# Shaping a nanobody against ThiS

The target is the thiamine biosynthesis protein ThiS from Bacillota.

Target sequence: MTIIVNGENINIPESVNTLQDLVHHYNLENKIIVIEQNKEIISQNNYHQQILKNNDVIEIVNFVGGG

Starting nanobody, numbered sequentially along its chain: QVQLVETGGGLVQPGGSLRLSCTASGYNPKDYYDNWVRQAPGKGLEWLSGIESRDDDAYYVDSVKGRFTISRDNAKNTLYLQMNSLQPDDTAVYFCARVSIGEPIIHEIYWGQGTQVTVSS

Predicted starting complex, target first:
């Protein structure tokens, strides 16, 4: 499946189906992040339920520091 | 539930300055990390700066270092962003965001409503 992450086309494995899977794919589980999927901010509580679709536009914003 | 309210936005000429304020009310987490984030017209969110509640350590994205200063007044429960040398590409809606800290897994993020900053001649 191909998605756009931070403006770049990315081919992701078939095992990556949800936003939570994408977070794991980038090793971001213990970072402070905000994810927009198609211009909508997705609550972290919904990452496990939020399905990735081909050509989704994903913006991942990392808050530096904290912790 | 913490509530955040931003003020201080407005119209300013290139080279000008503004100070944004973000006043927090309601229940606060034990530890938190306060941040400024902006969104330019038609663009995604951009993290700008953060300040820790415990030791006031401050962090900045490179594009604003030397121009923007984050600070906090604990007596007023208010976060500030001093913005100097503003240019047209700083035009955006500016949000404060408070990240709750202390749980091992999940960060709750609380957002203000945003304040518009417009830099134009």
């Amino acid at each position: 499946m191909t998605i756009i992450v931070n403006g770049e086309n990315i081919n992701i494995p078939e095992s990556v189906n949800t936003l939570q899977d994408l977070v794991h794919h980038y090793n971001l589980e213990n970072k402070i992040i905000v994810i927009e999927q198609n211009k909508e901010i997705i609550s972290q509580n919904n990452y496990h339920q939020q399905i990735l679709k081909n050509n989704d536009v994903i913006e991942i914003v990392n808050f530096v520091g904290g912790g | 539930q913490v509530q955040l309210v931003e003020t201080g936005g407005g119209l300013v000429q290139p080279g000008g300055s503004l100070r944004l304020s973000c006043t927090a009310s309601g229940y606060n987490p034990k530890d938190y990390y306060d941040n400024w984030v902006r969104q330019a017209p038609g663009k995604g969110l951009e993290w700008l700066s953060g300040i820790e509640s415990r030791d006031d350590d401050a962090y900045y994205v490179d594009s604003v270092k030397g121009r923007f200063t984050i600070s906090r007044d604990n007596a007023k429960n208010t976060l500030y962003l001093q913005m100097n040398s503003l240019q047209p590409d700083d035009t955006a809606v500016y949000f404060c965001a408070r990240v709750s800290i202390g749980e091992p897994i999940i960060h709750e993020i609380y957002w203000g409503q945003g304040t518009q900053v417009t830099v134009s001649s």

All structures and binding outcomes here are computed rather than measured.

## CDR3 and the edge of CDR2

Does the I106V mutant gain or lose affinity for the target? Neither; predicted affinity is about unchanged. In the binder's CDR3 loop, isoleucine rests against target Q44, and the shorter valine does too, suggesting that the extra carbon adds little. The starting design remains the running best.

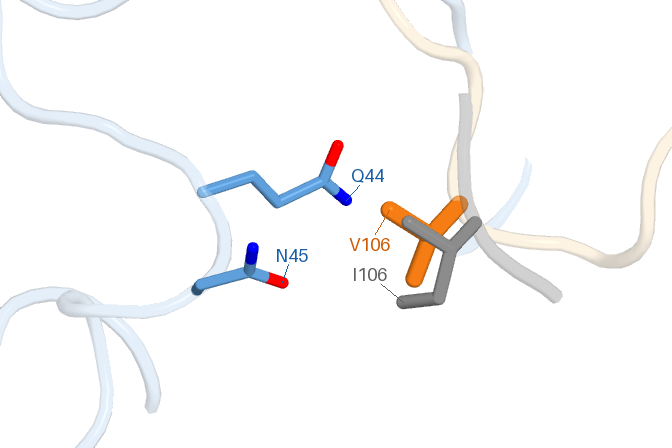
I106V near target Q44 and N45, with the old side chain gray, the new one orange and target residues blue. Dashes in these pictures mark polar contacts in a single prediction; the text counts only contacts that most of the models share.

True or false: relative to the running best, V99Y with I106L would favor binding. False; the pair is predicted to disfavor it and is dropped. In CDR3, V99 lies against target I32 and F63, and I106 against target Q44. Tyrosine may be too bulky for valine's place, but the mutant cannot be placed reliably, so its contacts offer no explanation.

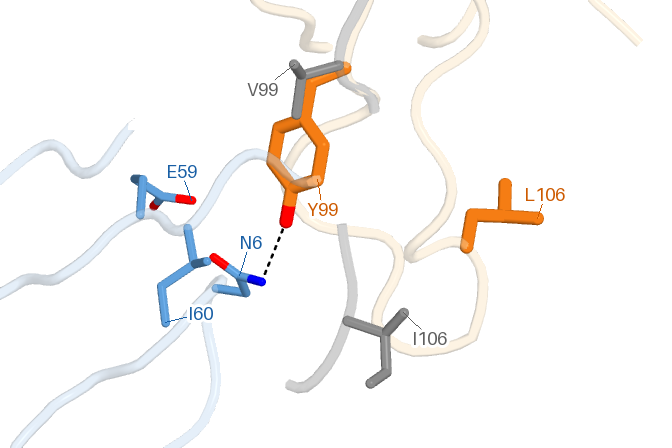
V99Y and I106L near target N6, E59 and I60, with the old binder laid onto the new pose.

Which direction does binding move with A58I? Upward, in the prediction, and this mutant becomes the running best. Neither alanine nor isoleucine at this CDR2 position keeps a lasting contact with the target. Elsewhere, binder A97 comes to rest on target F63, so the benefit may be indirect.

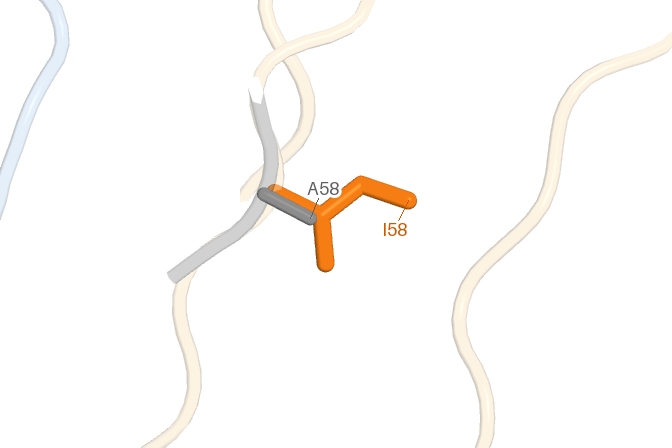
A58I, with no target residue close enough to be drawn.

Is binding worse or better with I105G, I106V and H107Y? It is predicted to be better, and all three CDR3 changes are carried forward. Binder H107 touches target I32 and hydrogen-bonds through its backbone to target Q44. The larger Y107 lies against both and hydrogen-bonds to the backbone of target I33. Binder G105 makes a backbone hydrogen bond to Q44 where isoleucine had no stable contact, while position 106 lets go of Q44. Tyrosine's reach and glycine's flexibility plausibly help, though their shares cannot be separated.

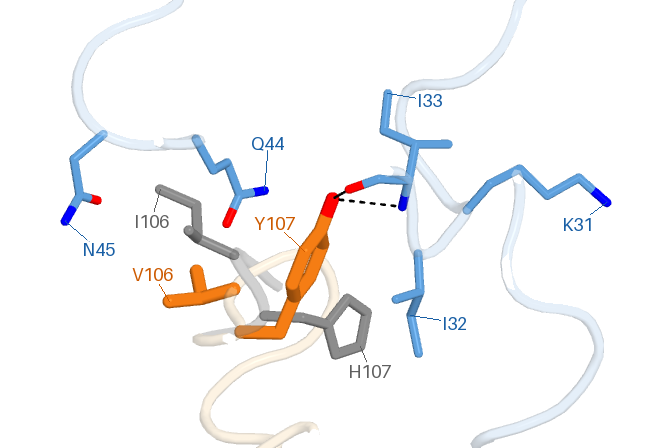
H107Y and I106V near target K31, I32, I33, Q44 and N45.

Does the mutant with Y107R and I109V gain or lose affinity? It loses a great deal of predicted affinity and is discarded. Arginine gives up tyrosine's contacts with target I32, I33 and Q44, instead meeting target N6 and V61 and forming a salt bridge with E59. Binder position 109 still touches target F63, but framework L45 leaves target E36. The new charge pair apparently cannot make up for what is lost.

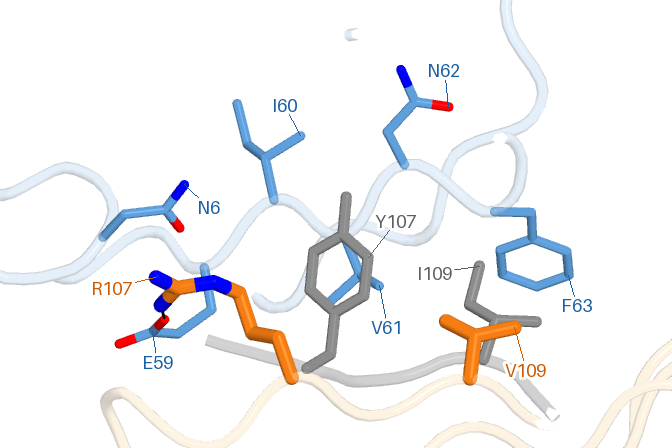
Y107R and I109V near target N6, E59, V61 and F63, with the old binder laid onto the new pose.

## Around the target's F63 and glycine tail

True or false: E52Y, V99I and G102L together would favor binding. False; modelled binding weakens, and the running best stands. In CDR2, E52 touches target G66 and hydrogen-bonds to its backbone, whereas tyrosine only grazes it. Binder I99 keeps valine's contacts with target I32 and F63, position 102 has no lasting partner either way, and binder A97 loses F63. The looser hold on the target's tail is one possible cause.

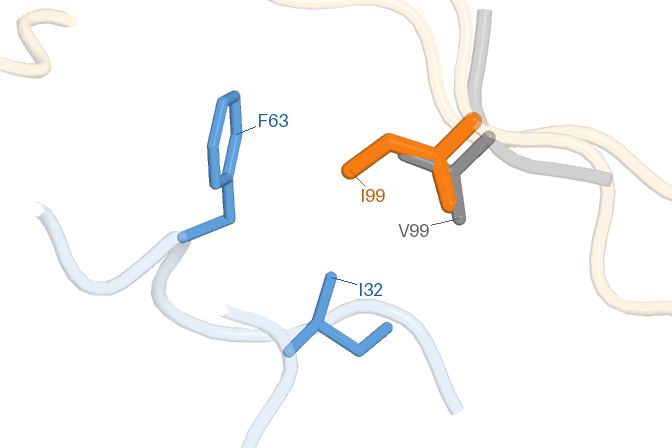
V99I beside target I32 and F63.

Which way does binding move with Y33L, N35D and I109V? It stays roughly flat in the prediction, and none is kept. In CDR1, Y33 lies along target V64, G65 and G66 and hydrogen-bonds to the V64 backbone, while leucine reaches only G65. Binder position 35 stays on target F63, and position 109 shifts from F63 to target V34. Binder E52 also stops resting on G66, and A97 on F63. The contacts do not explain why these losses cost so little.

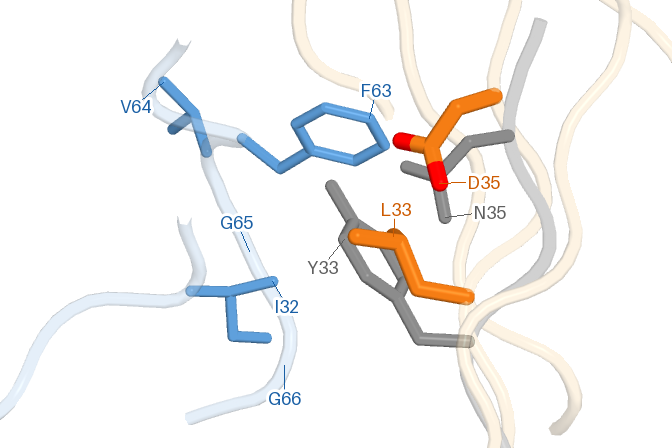
Y33L and N35D near target I32 and F63 through G66.

Is binding worse or better with Y59L? Worse, as computed, so the tyrosine stays. This CDR2 ring spans target V64 and G65, but leucine touches only V64. Binder E52 also loses its hydrogen bond to the target's G66 backbone, although binder Y33 picks up target F63. A broad ring probably suits the tail because glycines offer exposed backbone to lie against.

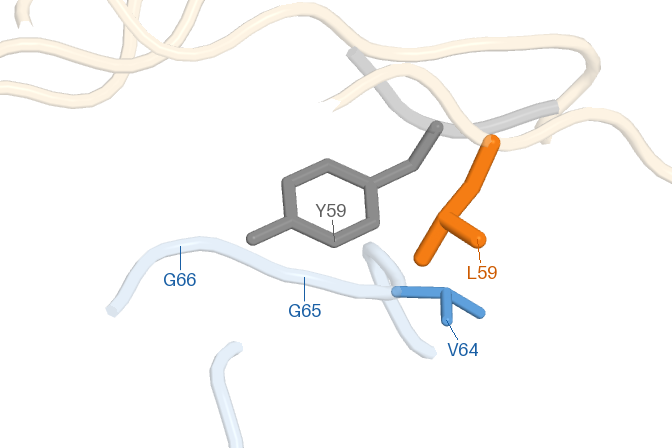
Y59L beside target V64, G65 and G66.

Does the mutant with D57E and V99A gain or lose affinity? It gains predicted affinity and becomes the running best. Position 57 in CDR2 has no stable target contact with either acid. Alanine at 99 keeps target I32 but releases F63, which binder Y33 now reaches, while binder Y59 slips off target V64. A smaller side chain may let its neighbors settle around F63, though an indirect effect of D57E cannot be excluded.

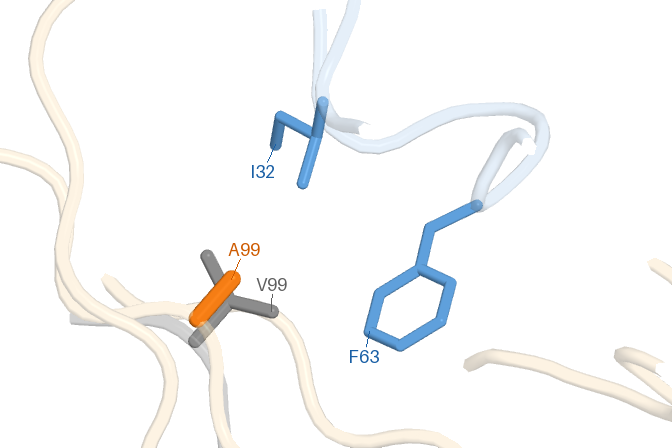
V99A beside target I32 and F63.

True or false: E52W with G102L would favor binding. True, by prediction, and both join the running best. Binder E52 engages only target G66. Tryptophan still touches G66, hydrogen-bonds to the backbone of G65 in place of G66, and extends to target I32. Its large ring, with an NH donor, seems suited to bridging the tail and that nonpolar side chain. Binder position 102 still lacks a lasting contact, but the two changes are not tested separately.

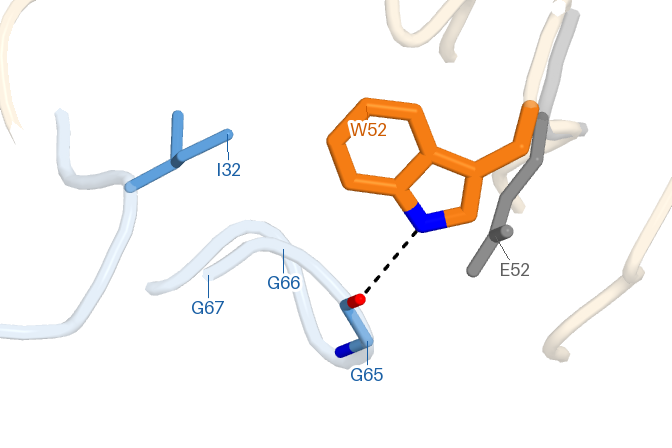
E52W near target I32, G65, G66 and G67.

## The loops facing target I32, Q44 and V64

Which direction does binding move with Y33I, G105H and V106S? Sharply downward in the model, so none is kept. Binder Y33 covers target F63 through G66 and bonds to the V64 backbone, whereas isoleucine touches only target I32, which binder W52 and A99 both lose. H105 retains the backbone bond to target Q44 and adds packing and a hydrogen bond with target N30. Position 106 merely brushes Q44 either way. Disruption around the tail and I32 may outweigh the gain at N30.

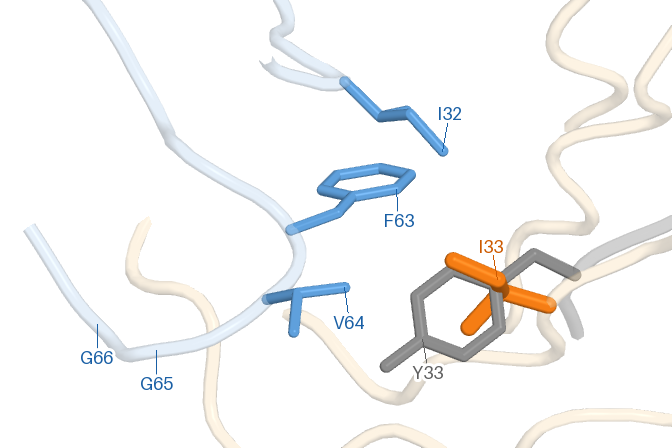
Y33I near target I32 and F63 through G66.

Is binding worse or better with A99L and G105D? It is predicted to be far worse, and both are dropped. Leucine adds target F63 to alanine's contact with I32, but binder Y33 and I109 lose F63 and W52 loses I32, which suggests crowding. Aspartate at 105 also forfeits glycine's backbone bond to target Q44, so either change could be responsible. New contacts from binder L45 to target V61 and from W52 to target G67 do not appear to compensate.

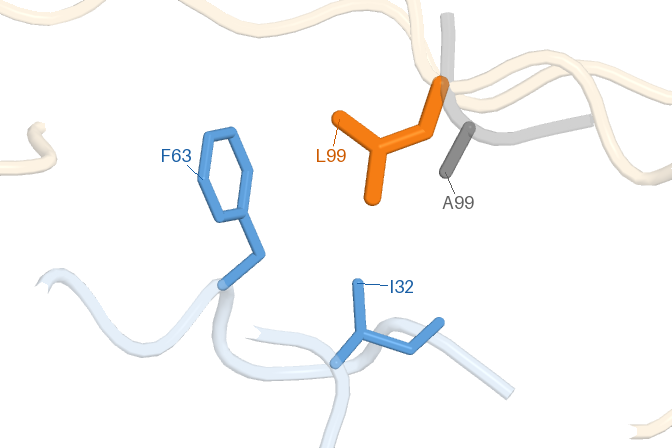
A99L beside target I32 and F63.

Does the mutant with W52Y and Y107K gain or lose affinity? It loses heavily in predicted affinity, leaving the running best in place. Binder W52 and Y107 both lean on target I32 and hydrogen-bond to the target's backbone, at G65 and I33 respectively. A smaller ring and a flexible, charged lysine may be poor substitutes, but the mutant's position is too uncertain to show what they touch.

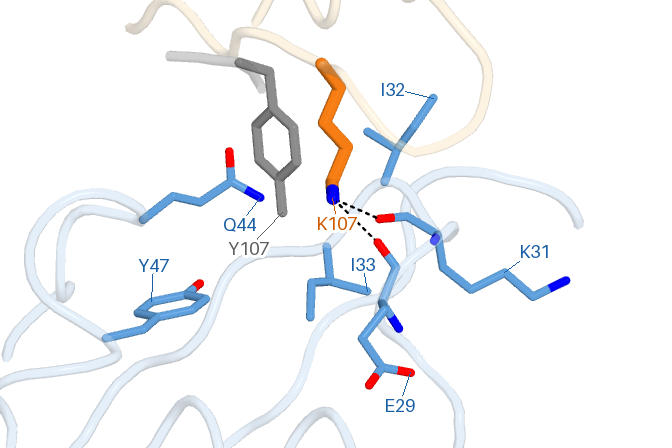
Y107K near target E29, K31, I32, I33, Q44 and Y47.

True or false: Y33F with G105Y would favor binding. False; the pair is expected to weaken it and is set aside. Phenylalanine preserves the ring's contacts with target F63 through G66, but lacks the hydroxyl and loses the hydrogen bond to the V64 backbone. Binder Y105 keeps the backbone bond to target Q44 and adds contact with target N30. The missing hydroxyl could explain the decline, as could losing glycine's flexibility.

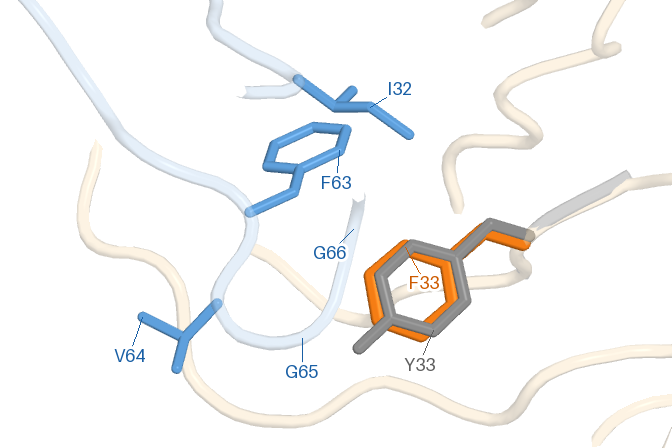
Y33F near target I32 and F63 through G66.

Which way does binding move with Y33N and Y107R? Steeply downward, by prediction, so both tyrosines stay. Binder Y33 lines the target's tail, Y107 sits against target I32 and Q44, and each bonds to target backbone. Asparagine and arginine can form hydrogen bonds but offer no aromatic ring. That may matter, though no dependable structure of the mutant emerges to support it.

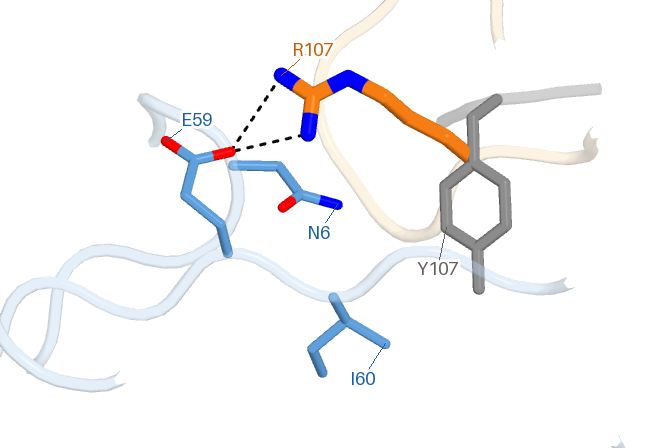
Y107R near target N6, E59 and I60, with the old binder laid onto the new pose.

Is binding worse or better with A99G and Y107F? Far worse, as modelled, and neither is kept. Glycine removes the methyl group that meets target I32, and phenylalanine removes the hydroxyl that bonds to the target's I33 backbone. Either small deletion could be costly, but the mutant's placement is unreliable and the effects cannot be told apart.

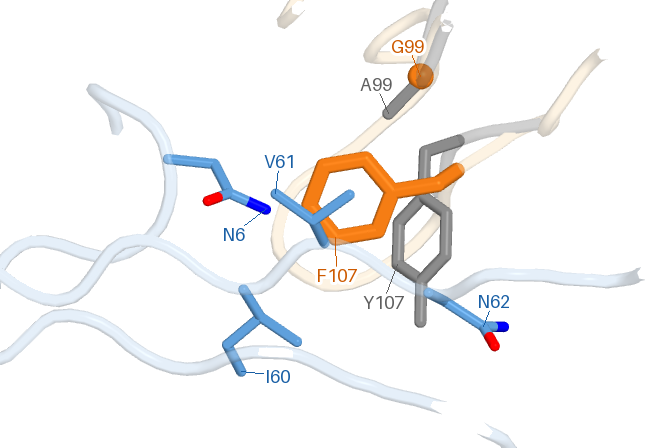
Y107F and A99G near target N6, I60, V61 and N62, with the old binder laid onto the new pose.

## CDR1 beside target F63

Does the N35T mutant gain or lose affinity? It suffers a large predicted loss, and asparagine stays. Both side chains touch target F63, but with threonine, binder Y33 no longer rests on target V64 and binder W52 leaves target I32. Threonine branches close to the backbone and may nudge these rings out of place.

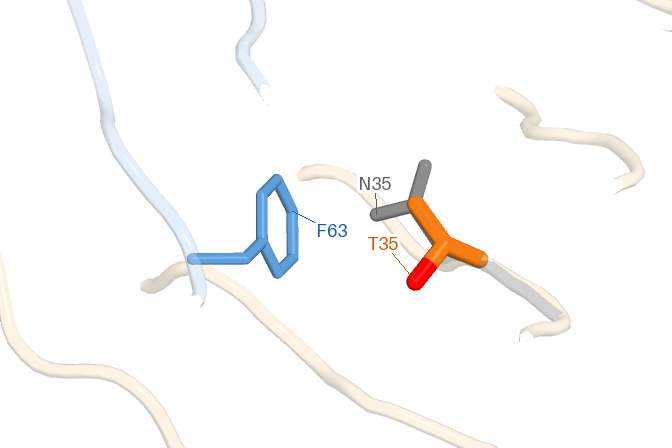
N35T beside target F63, with the old binder laid onto the new pose.

## The whole interface

The overall best design carries E52W, D57E, A58I, V99A, G102L, I105G, I106V and H107Y. It is predicted to bind far better than the start, and its interface is modelled with confidence.

Final sequence: QVQLVETGGGLVQPGGSLRLSCTASGYNPKDYYDNWVRQAPGKGLEWLSGIWSRDDEIYYVDSVKGRFTISRDNAKNTLYLQMNSLQPDDTAVYFCARASILEPGVYEIYWGQGTQVTVSS

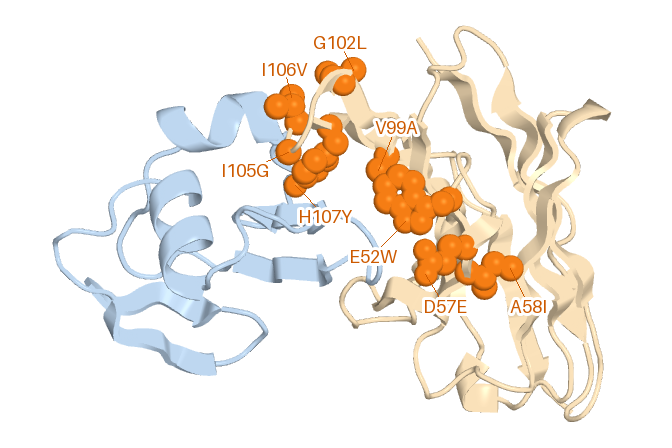
The final complex, with the target pale blue, the binder pale orange and side chains that differ from the start as orange spheres.

The predictions favor a binder that surrounds target F63 with mostly nonpolar side chains, here Y33, V37, W47, A97, I109 and W111, alongside N35. They also favor aromatic residues that both lie against the target and hydrogen-bond to its backbone: Y33 at target V64, W52 at G65 and Y107 at I33. Binder Y59 adds a ring along the tail, a small alanine at 99 shares target I32 with W52 and Y107, and glycine at 105 presents its backbone to target Q44.

The predictions disfavor threonine at 35 and leucine at 59. On the less certain evidence of combined changes, they also argue against bulk at 99, positive charge at 107, and removing the tyrosine hydroxyl at 107 or at 33, although one mutant with leucine at 33 holds level.